Review of a minibinder against segregation and condensation protein B

The starting design is an 86-residue helical minibinder that lays its first and third helices against segregation and condensation protein B from Thermotogota.

Target: MQLKAAIEALIFASNGITLERLIKILEKDPEEIKRALEELKKEYEDEAHGVVLREVNGRYRFFTKPEYAGFVSKLSGRKYKNLTDTQMEVVALLLISGPIPKSEIDAFRGKDSSAVLSSLQRMGIVRKKRKGKSYLYQLSPSFVESTMLDEILKEVSQKLSSDGGES

Starting design: MSKKKKAKEEAKKEVVKQLAPLLLEYVFNKPSGEIDEEVKKKLKKIVKLIKEKGLSEEVLEALIEVLKKYGFEELAEEFKKLYKEQ

Structure prediction before any mutation:
């Protein structure tokens, strides 16, 4: 069995898979699987590939490379056609600050967010999850992963903090 | 940290916050990649923020560098254009 090829296929078909699940499916030595993953990561760094293999939140997944994000994002824009200004306001806040409770969203906006959050949940853009006695709102993982907007904003924030702290 | 440095750090955070609605508008509401008046309005808001809060041109250059890295060349060039016009 070509172990790297099997791992590659499982990562592609699953749209993100844990090491634990790879071990369970393949029934191979975990160290062999880890070595094959590192080899795959290195191979996909080559400029001939438009995707890179990364581990994010315990899952191995292919992501489009940064230099193609602008082209790729145009595909996502057609999927979530015509966000309203209010929807964009809430999505933008969750990109920067999520996961956060509704009370924090309302405080930031100065308005009740029940209707817009319900709308975004129906669109599959926002998730609500219970955390202790409260509910936290966050962007759905699929929405975040399909746009890479969170990664772009994070990189800008980091670059401004390091550069601007001295001027 | 001095009040002036703290104010500039808060202004940089606001720049990042304003970048989010710009990218959302461009990505989701302009599928052809058009830089129309709605996109320009959000670009101008960021440029105005940089200038009015006394942030250096290095802040603009950092934004442009990241935007280009992620394939938003046209948006980056429009930032440059609008910054020079104000």
């Amino acid at each position: 069995m070509q172990l790297k090829a099997a791992i590659e296929a499982l990562i592609f078909a699953s749209n993100g898979i844990t090491l634990e699940r790879l071990i369970k499916i393949l029934e191979k030595d975990p160290e062999e699987i880890k070595r094959a993953l590192e080899e795959l990561k290195k191979e996909y760094e080559d400029e001939a590939h438009g995707v890179v293999l990364r581990e994010v939140n315990g899952r191995y997944r292919f992501f489009t490379k940064p230099e193609y994000a602008g082209f790729v994002s145009k595909l996502s824009g057609r999927k979530y056609k015509n966000l309203t200004d209010t929807q964009m306001e809430v999505v933008a806040l969750l990109l920067i600050s999520g996961p956060i409770p509704k009370s924090e969203i309302d405080a930031f906006r100065g308005k009740d967010s029940s209707a817009v959050l319900s709308s975004l949940q129906r669109m599959g853009i926002v998730r609500k999850k219970r955390k202790g006695k409260s509910y936290l709102y966050q962007l759905s993982p699929s929405f975040v992963e399909s746009t890479m907007l969170d990664e772009i904003l994070k990189e800008v924030s980091q670059k401004l903090s390091s550069d601007g702290g001295e001027s | 940290m001095s009040k002036k440095k703290k104010a500039k750090e808060e202004a940089k955070k606001e720049v990042v916050k304003q970048l989010a609605p710009l990218l959302l508008e461009y990505v989701f509401n302009k599928p052809s990649g058009e830089i129309d008046e709605e996109v320009k309005k959000k670009l101008k808001k960021i440029v105005k923020l940089i200038k009015e809060k006394g942030l250096s041109e290095e802040v603009l250059e950092a934004l442009i560098e990241v935007l280009k890295k992620y394939g938003f060349e046209e948006l980056a060039e429009e930032f440059k254009k609008l910054y020079k016009e104000q």

On binder helix 1, Leu19, Ala20, Leu23 and Leu24 cover a hydrophobic target surface that includes Met88, Ala92, Leu149 and Leu153, while binder Phe28 sits among target Tyr80, Leu83 and Phe143. Helix 3 follows the target helix bearing Glu155, Val156 and Lys159. Structures and outcomes alike are computed, not measured, with each effect drawn from a comparison of predicted interfaces.

The first variant combines V59W, at a helix 3 valine touching target Leu160, with F72T, at a loop phenylalanine touching target Ile152. It is predicted to bind worse and is dropped. Trp59 keeps its partner and hydrogen-bonds to its backbone, but Thr72 loses contact and the binder shifts. Either the added bulk or the lost ring could be responsible.

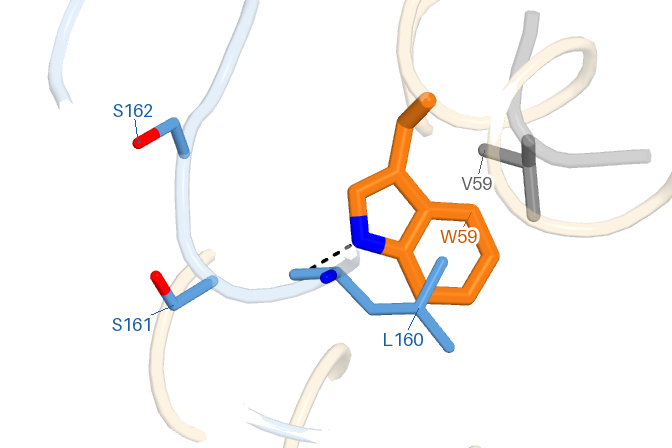
V59W beside target Leu160, Ser161 and Ser162, with the old side chain gray, the new one orange and target residues blue. Dashes in these pictures mark polar contacts in a single prediction; only those that persist from model to model count as bonds in the text.

E65R and K69R replace helix 3 residues that form salt bridges with target Lys159 and Glu155, respectively. Predicted binding is about the same, so the starting design remains the current lead. Arg69 preserves its bridge while Arg65 makes no lasting contact, suggesting that the bridge to target Lys159 is dispensable.

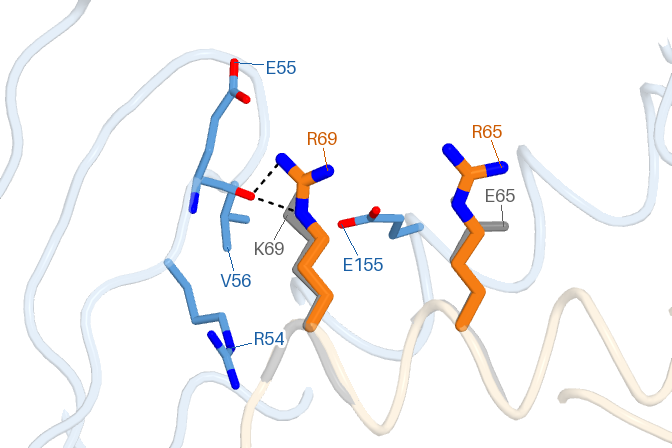
E65R and K69R, with the old binder overlaid on the new pose, near target Arg54, Glu55, Val56 and Glu155.

K8L and E58K alter residues in helices 1 and 3 that have no stable target partner. The prediction hardly moves, and neither is kept. The new side chains also fail to engage, which probably explains the indifference.

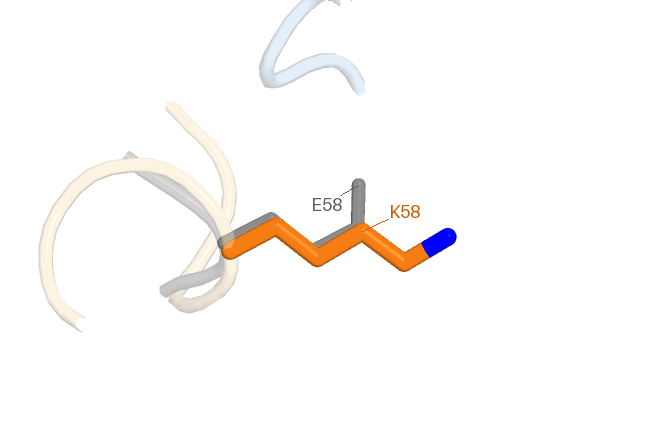
E58K, with no target residue near enough to draw.

F72Y adds a hydroxyl to the ring against target Ile152, and K80F replaces a helix 4 lysine outside the interface. This variant is predicted to bind better and becomes the current lead. Tyr72 retains target Ile152, adds target Ala69 and Gly70, and hydrogen-bonds to target Ser73. Phe80 finds no partner, so the tyrosine is the likelier contributor, though neither change is tested alone.

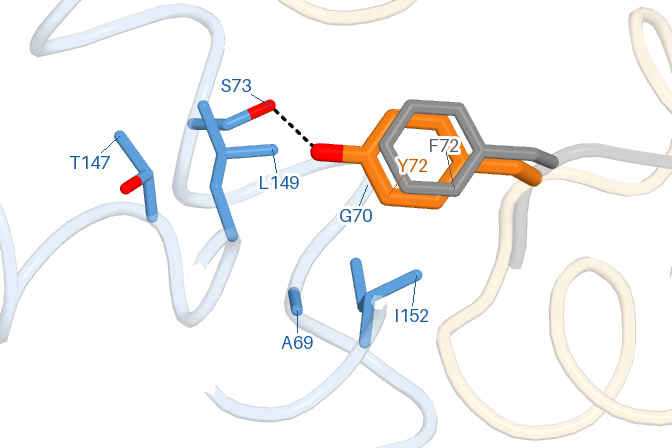
F72Y among target Ala69, Gly70, Ser73 and Ile152.

K69Y replaces the lysine paired with target Glu155, while Y72G removes the ring between target Ser73 and Ile152. Predicted binding is far worse, and both are discarded. Tyr69 meets target Pro66 instead, Gly72 holds nothing, and the binder moves. Losing a salt bridge and an aromatic contact together plausibly unsettles this end of the interface, and glycine may also loosen the loop.

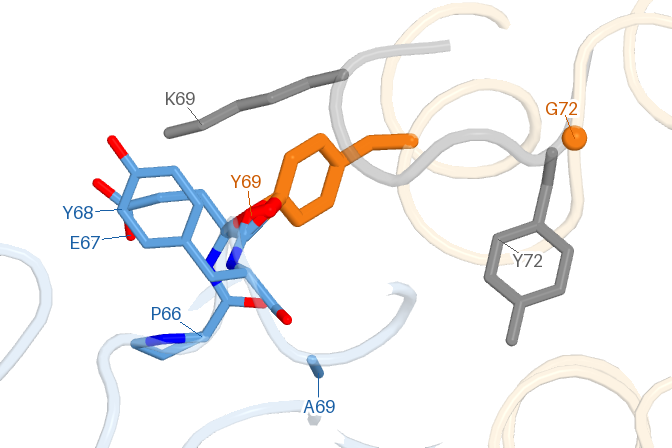
K69Y and Y72G, with the old binder overlaid on the new pose, near target Pro66 through Ala69.

P21L and V27Q fall in helix 1, where the proline grazes target Met88 and Ala92 and the valine rests on target Ser73. The pair improves predicted binding and is carried forward. Leu21 now packs against both of its neighbors, while Gln27 adds target Leu149 and a hydrogen bond to the backbone of target Thr147. Leucine may both fill hydrophobic space and suit the helix better than proline, but the two changes are not separated.

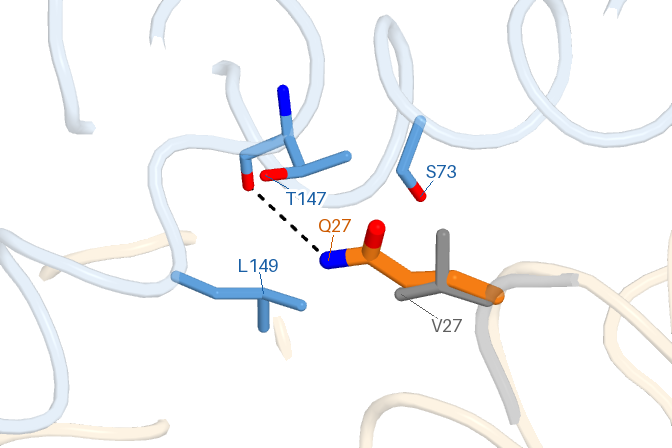
V27Q beside target Ser73, Thr147 and Leu149.

V15A trims a helix 1 valine that skims target Leu160, and L63V shortens a helix 3 leucine lying on target Val156. Binding is expected to be much the same, and the current lead stands. Ala15 loses contact and Val63 only brushes its partner, so these contacts appear secondary.

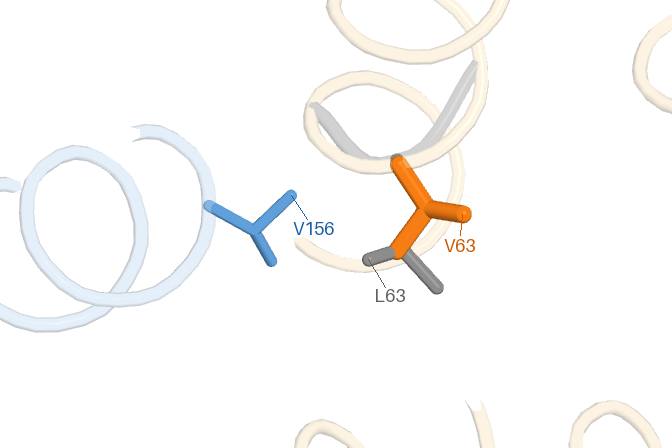
L63V beside target Val156.

K12I replaces a helix 1 lysine that touches target Leu160 and hydrogen-bonds to its backbone, while F28L replaces the ring among target Ser76, Tyr80, Leu83, Phe143 and Thr147. Modelled binding stays level, and neither is adopted. Ile12 keeps the packing without the hydrogen bond. Leu28 still reaches target Tyr80, Leu83 and Phe143 and gains a backbone hydrogen bond with target Asn82, suggesting that an aliphatic side chain can serve this pocket.

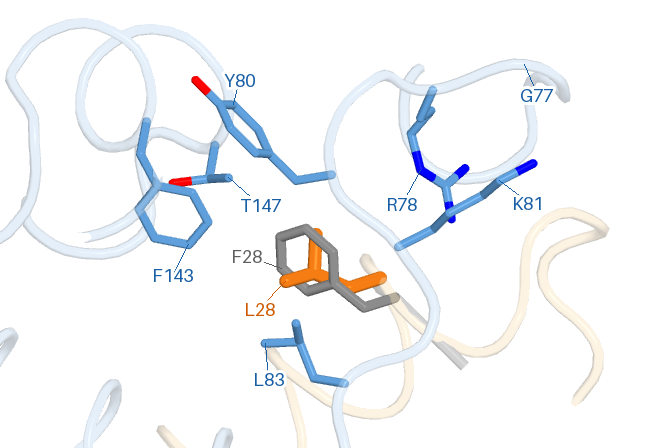
F28L among target Tyr80, Leu83, Phe143 and Thr147.

S56N changes a loop serine with no regular target contact, and E65N removes the charge paired with target Lys159. There is no clear difference in predicted binding, so the variant is set aside. Neither asparagine engages the target, again suggesting that this salt bridge adds little.

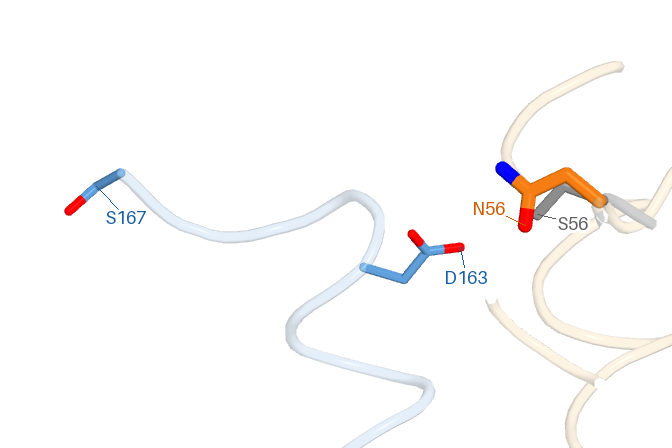
S56N near target Asp163 and Ser167.

V16R replaces a helix 1 valine on target Leu153, and Q27M replaces the glutamine bonded to the backbone of target Thr147. The variant is predicted to bind about as well as the current lead, which stays. Arg16 reaches target Ile96 and Ser157, and Met27 lies against target Ser73, Thr147 and Leu149. Packing may be able to stand in for the glutamine's hydrogen bond.

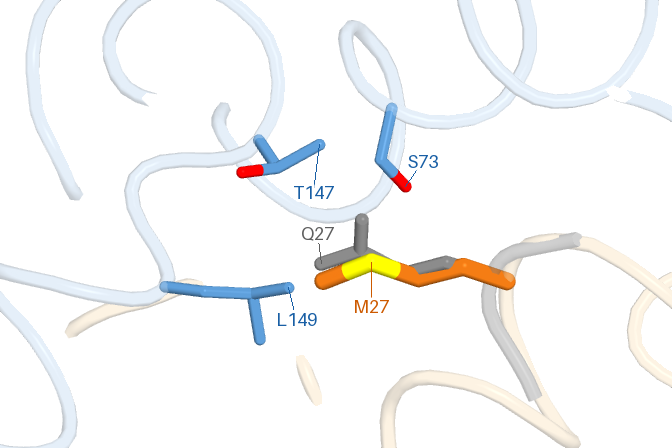
Q27M beside target Ser73, Thr147 and Leu149.

K8Q alters a lysine that just reaches target Glu166, and V59I enlarges the valine on target Leu160. Predicted binding is essentially unchanged, and neither is retained. Gln8 has no steady partner and Ile59 keeps the valine's, so the extra carbon seems tolerated but unproductive.

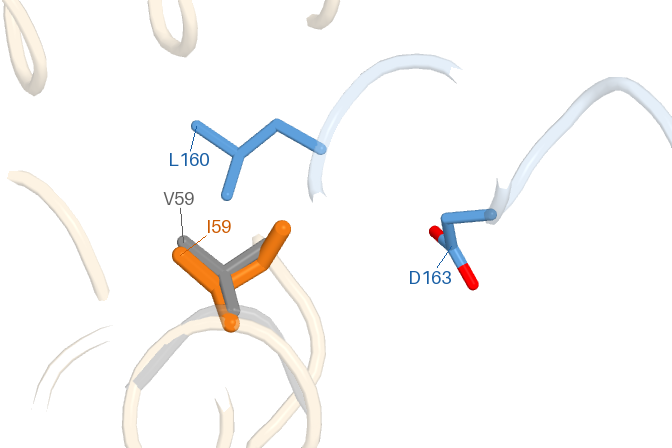
V59I near target Leu160 and Asp163.

K8W replaces that same lysine near target Glu166, while L63Q puts a polar residue in place of the leucine on target Val156. The prediction is a tie, leaving the current lead in place. Trp8 grazes target Gly164 and Gln63 only skims target Val156, consistent with neither position bearing much load.

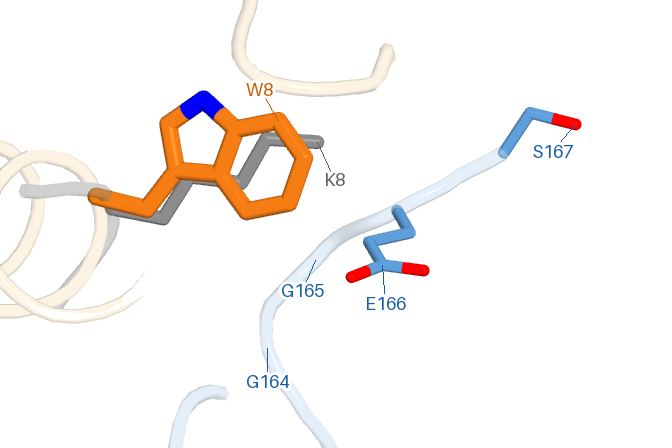
K8W near target Gly164 through Ser167.

F28S removes the ring from the pocket of target Tyr80, Leu83 and Phe143, and G71H replaces a loop glycine in light contact with target Pro66, Glu67 and Gly70. Predicted binding worsens, and the pair is rejected. Ser28 retains only target Leu83, while His71 meets target Tyr68 and Phe71. An emptied hydrophobic pocket is a likely cause, given that leucine is tolerated there, although the loop may also need its glycine.

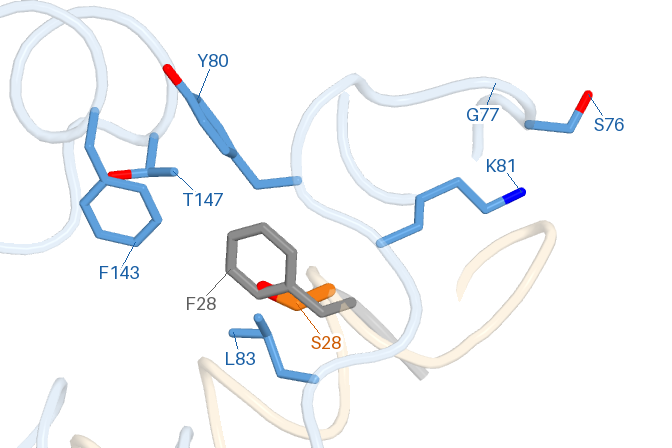
F28S among target Tyr80, Leu83, Phe143 and Thr147.

V16L and L19V swap side chains a turn apart on helix 1, where both touch target Leu153 and Leu19 also touches target Val156. The swap is neutral for predicted binding and is not kept. Val19 gives up target Val156, but Leu16 picks it up along with target Ile96 and Ser157, so one position may compensate for the other.

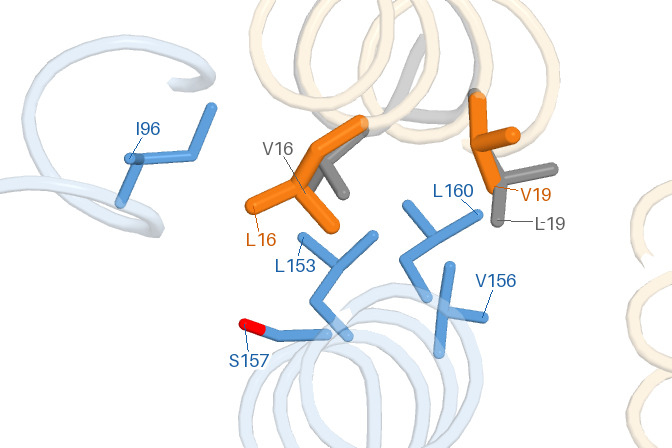
V16L and L19V near target Ile96, Leu153, Val156 and Ser157.

K17Y replaces a helix 1 lysine resting on target Ile96, and E38D shortens a helix 2 glutamate with no stable target contact. Better binding is predicted, and both join the current lead. Tyr17 spans target Ala92, Ile96 and Phe108, whereas Asp38 stays out of contact. A ring probably suits this nonpolar patch better than a charged chain does, though its effect is not isolated.

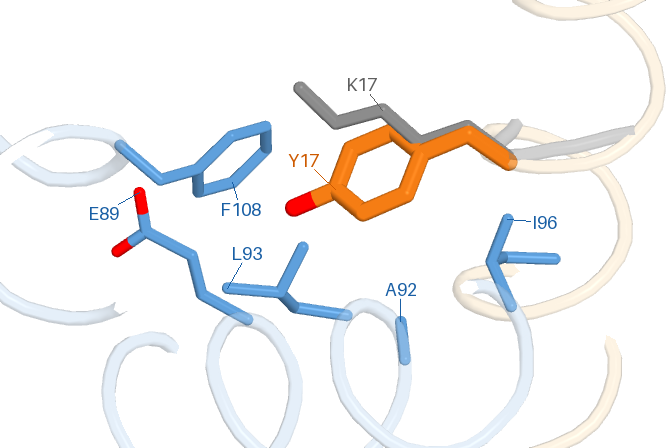
K17Y among target Ala92, Leu93, Ile96 and Phe108.

L19H changes the leucine against target Leu153 and Val156, and K69R changes the lysine bridging to target Glu155. This variant is predicted to bind far worse and is dropped. The binder adopts a different pose, with His19 on target Met88, although Arg69 keeps the salt bridge. Because K69R is tolerated alongside E65R, suspicion falls on placing a polar ring in the hydrophobic center.

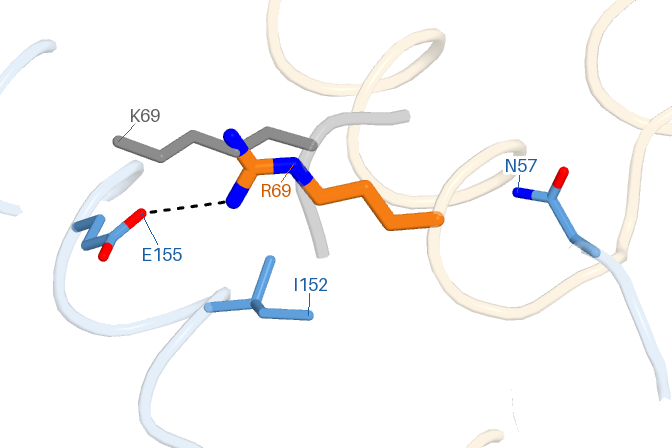
K69R, with the old binder overlaid on the new pose, near target Asn57, Ile152 and Glu155.

The best design carries K17Y, P21L, V27Q, E38D, F72Y and K80F. It is predicted to bind far better than the start, and its interface is modelled with confidence.

Final design: MSKKKKAKEEAKKEVVYQLALLLLEYQFNKPSGEIDEDVKKKLKKIVKLIKEKGLSEEVLEALIEVLKKYGYEELAEEFFKLYKEQ

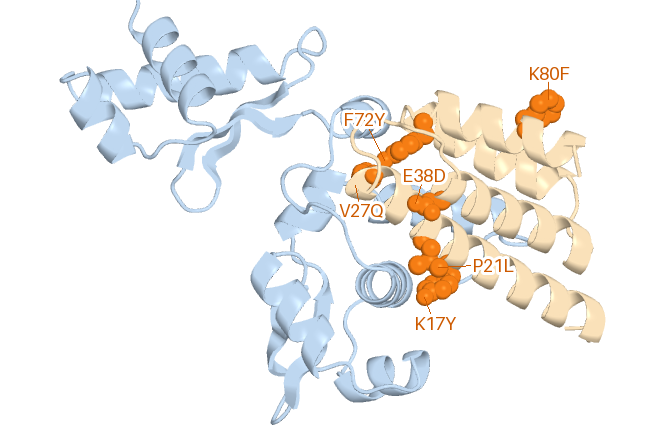
The final complex, with the target pale blue, the binder pale orange and side chains that differ from the start as orange spheres.

The predictions favor a continuous hydrophobic face on binder helix 1: Tyr17 toward target Ile96 and Phe108, an aliphatic residue at 19 on target Leu153, Leu21 and Leu24 over target Met88 and Ala92, and phenylalanine or leucine at 28 beside target Tyr80 and Phe143. Glutamine or methionine fits binder position 27. They also favor a modest hydrophobic residue at 59, a positive charge at 69 facing target Glu155, and Tyr72 against target Ile152. Binder positions 8, 63 and 65 appear permissive. Although the evidence comes from paired changes, the predictions argue against polar residues at 19 or 28, small residues at 72 and, less clearly, Trp59, Tyr69 or His71 on the binder.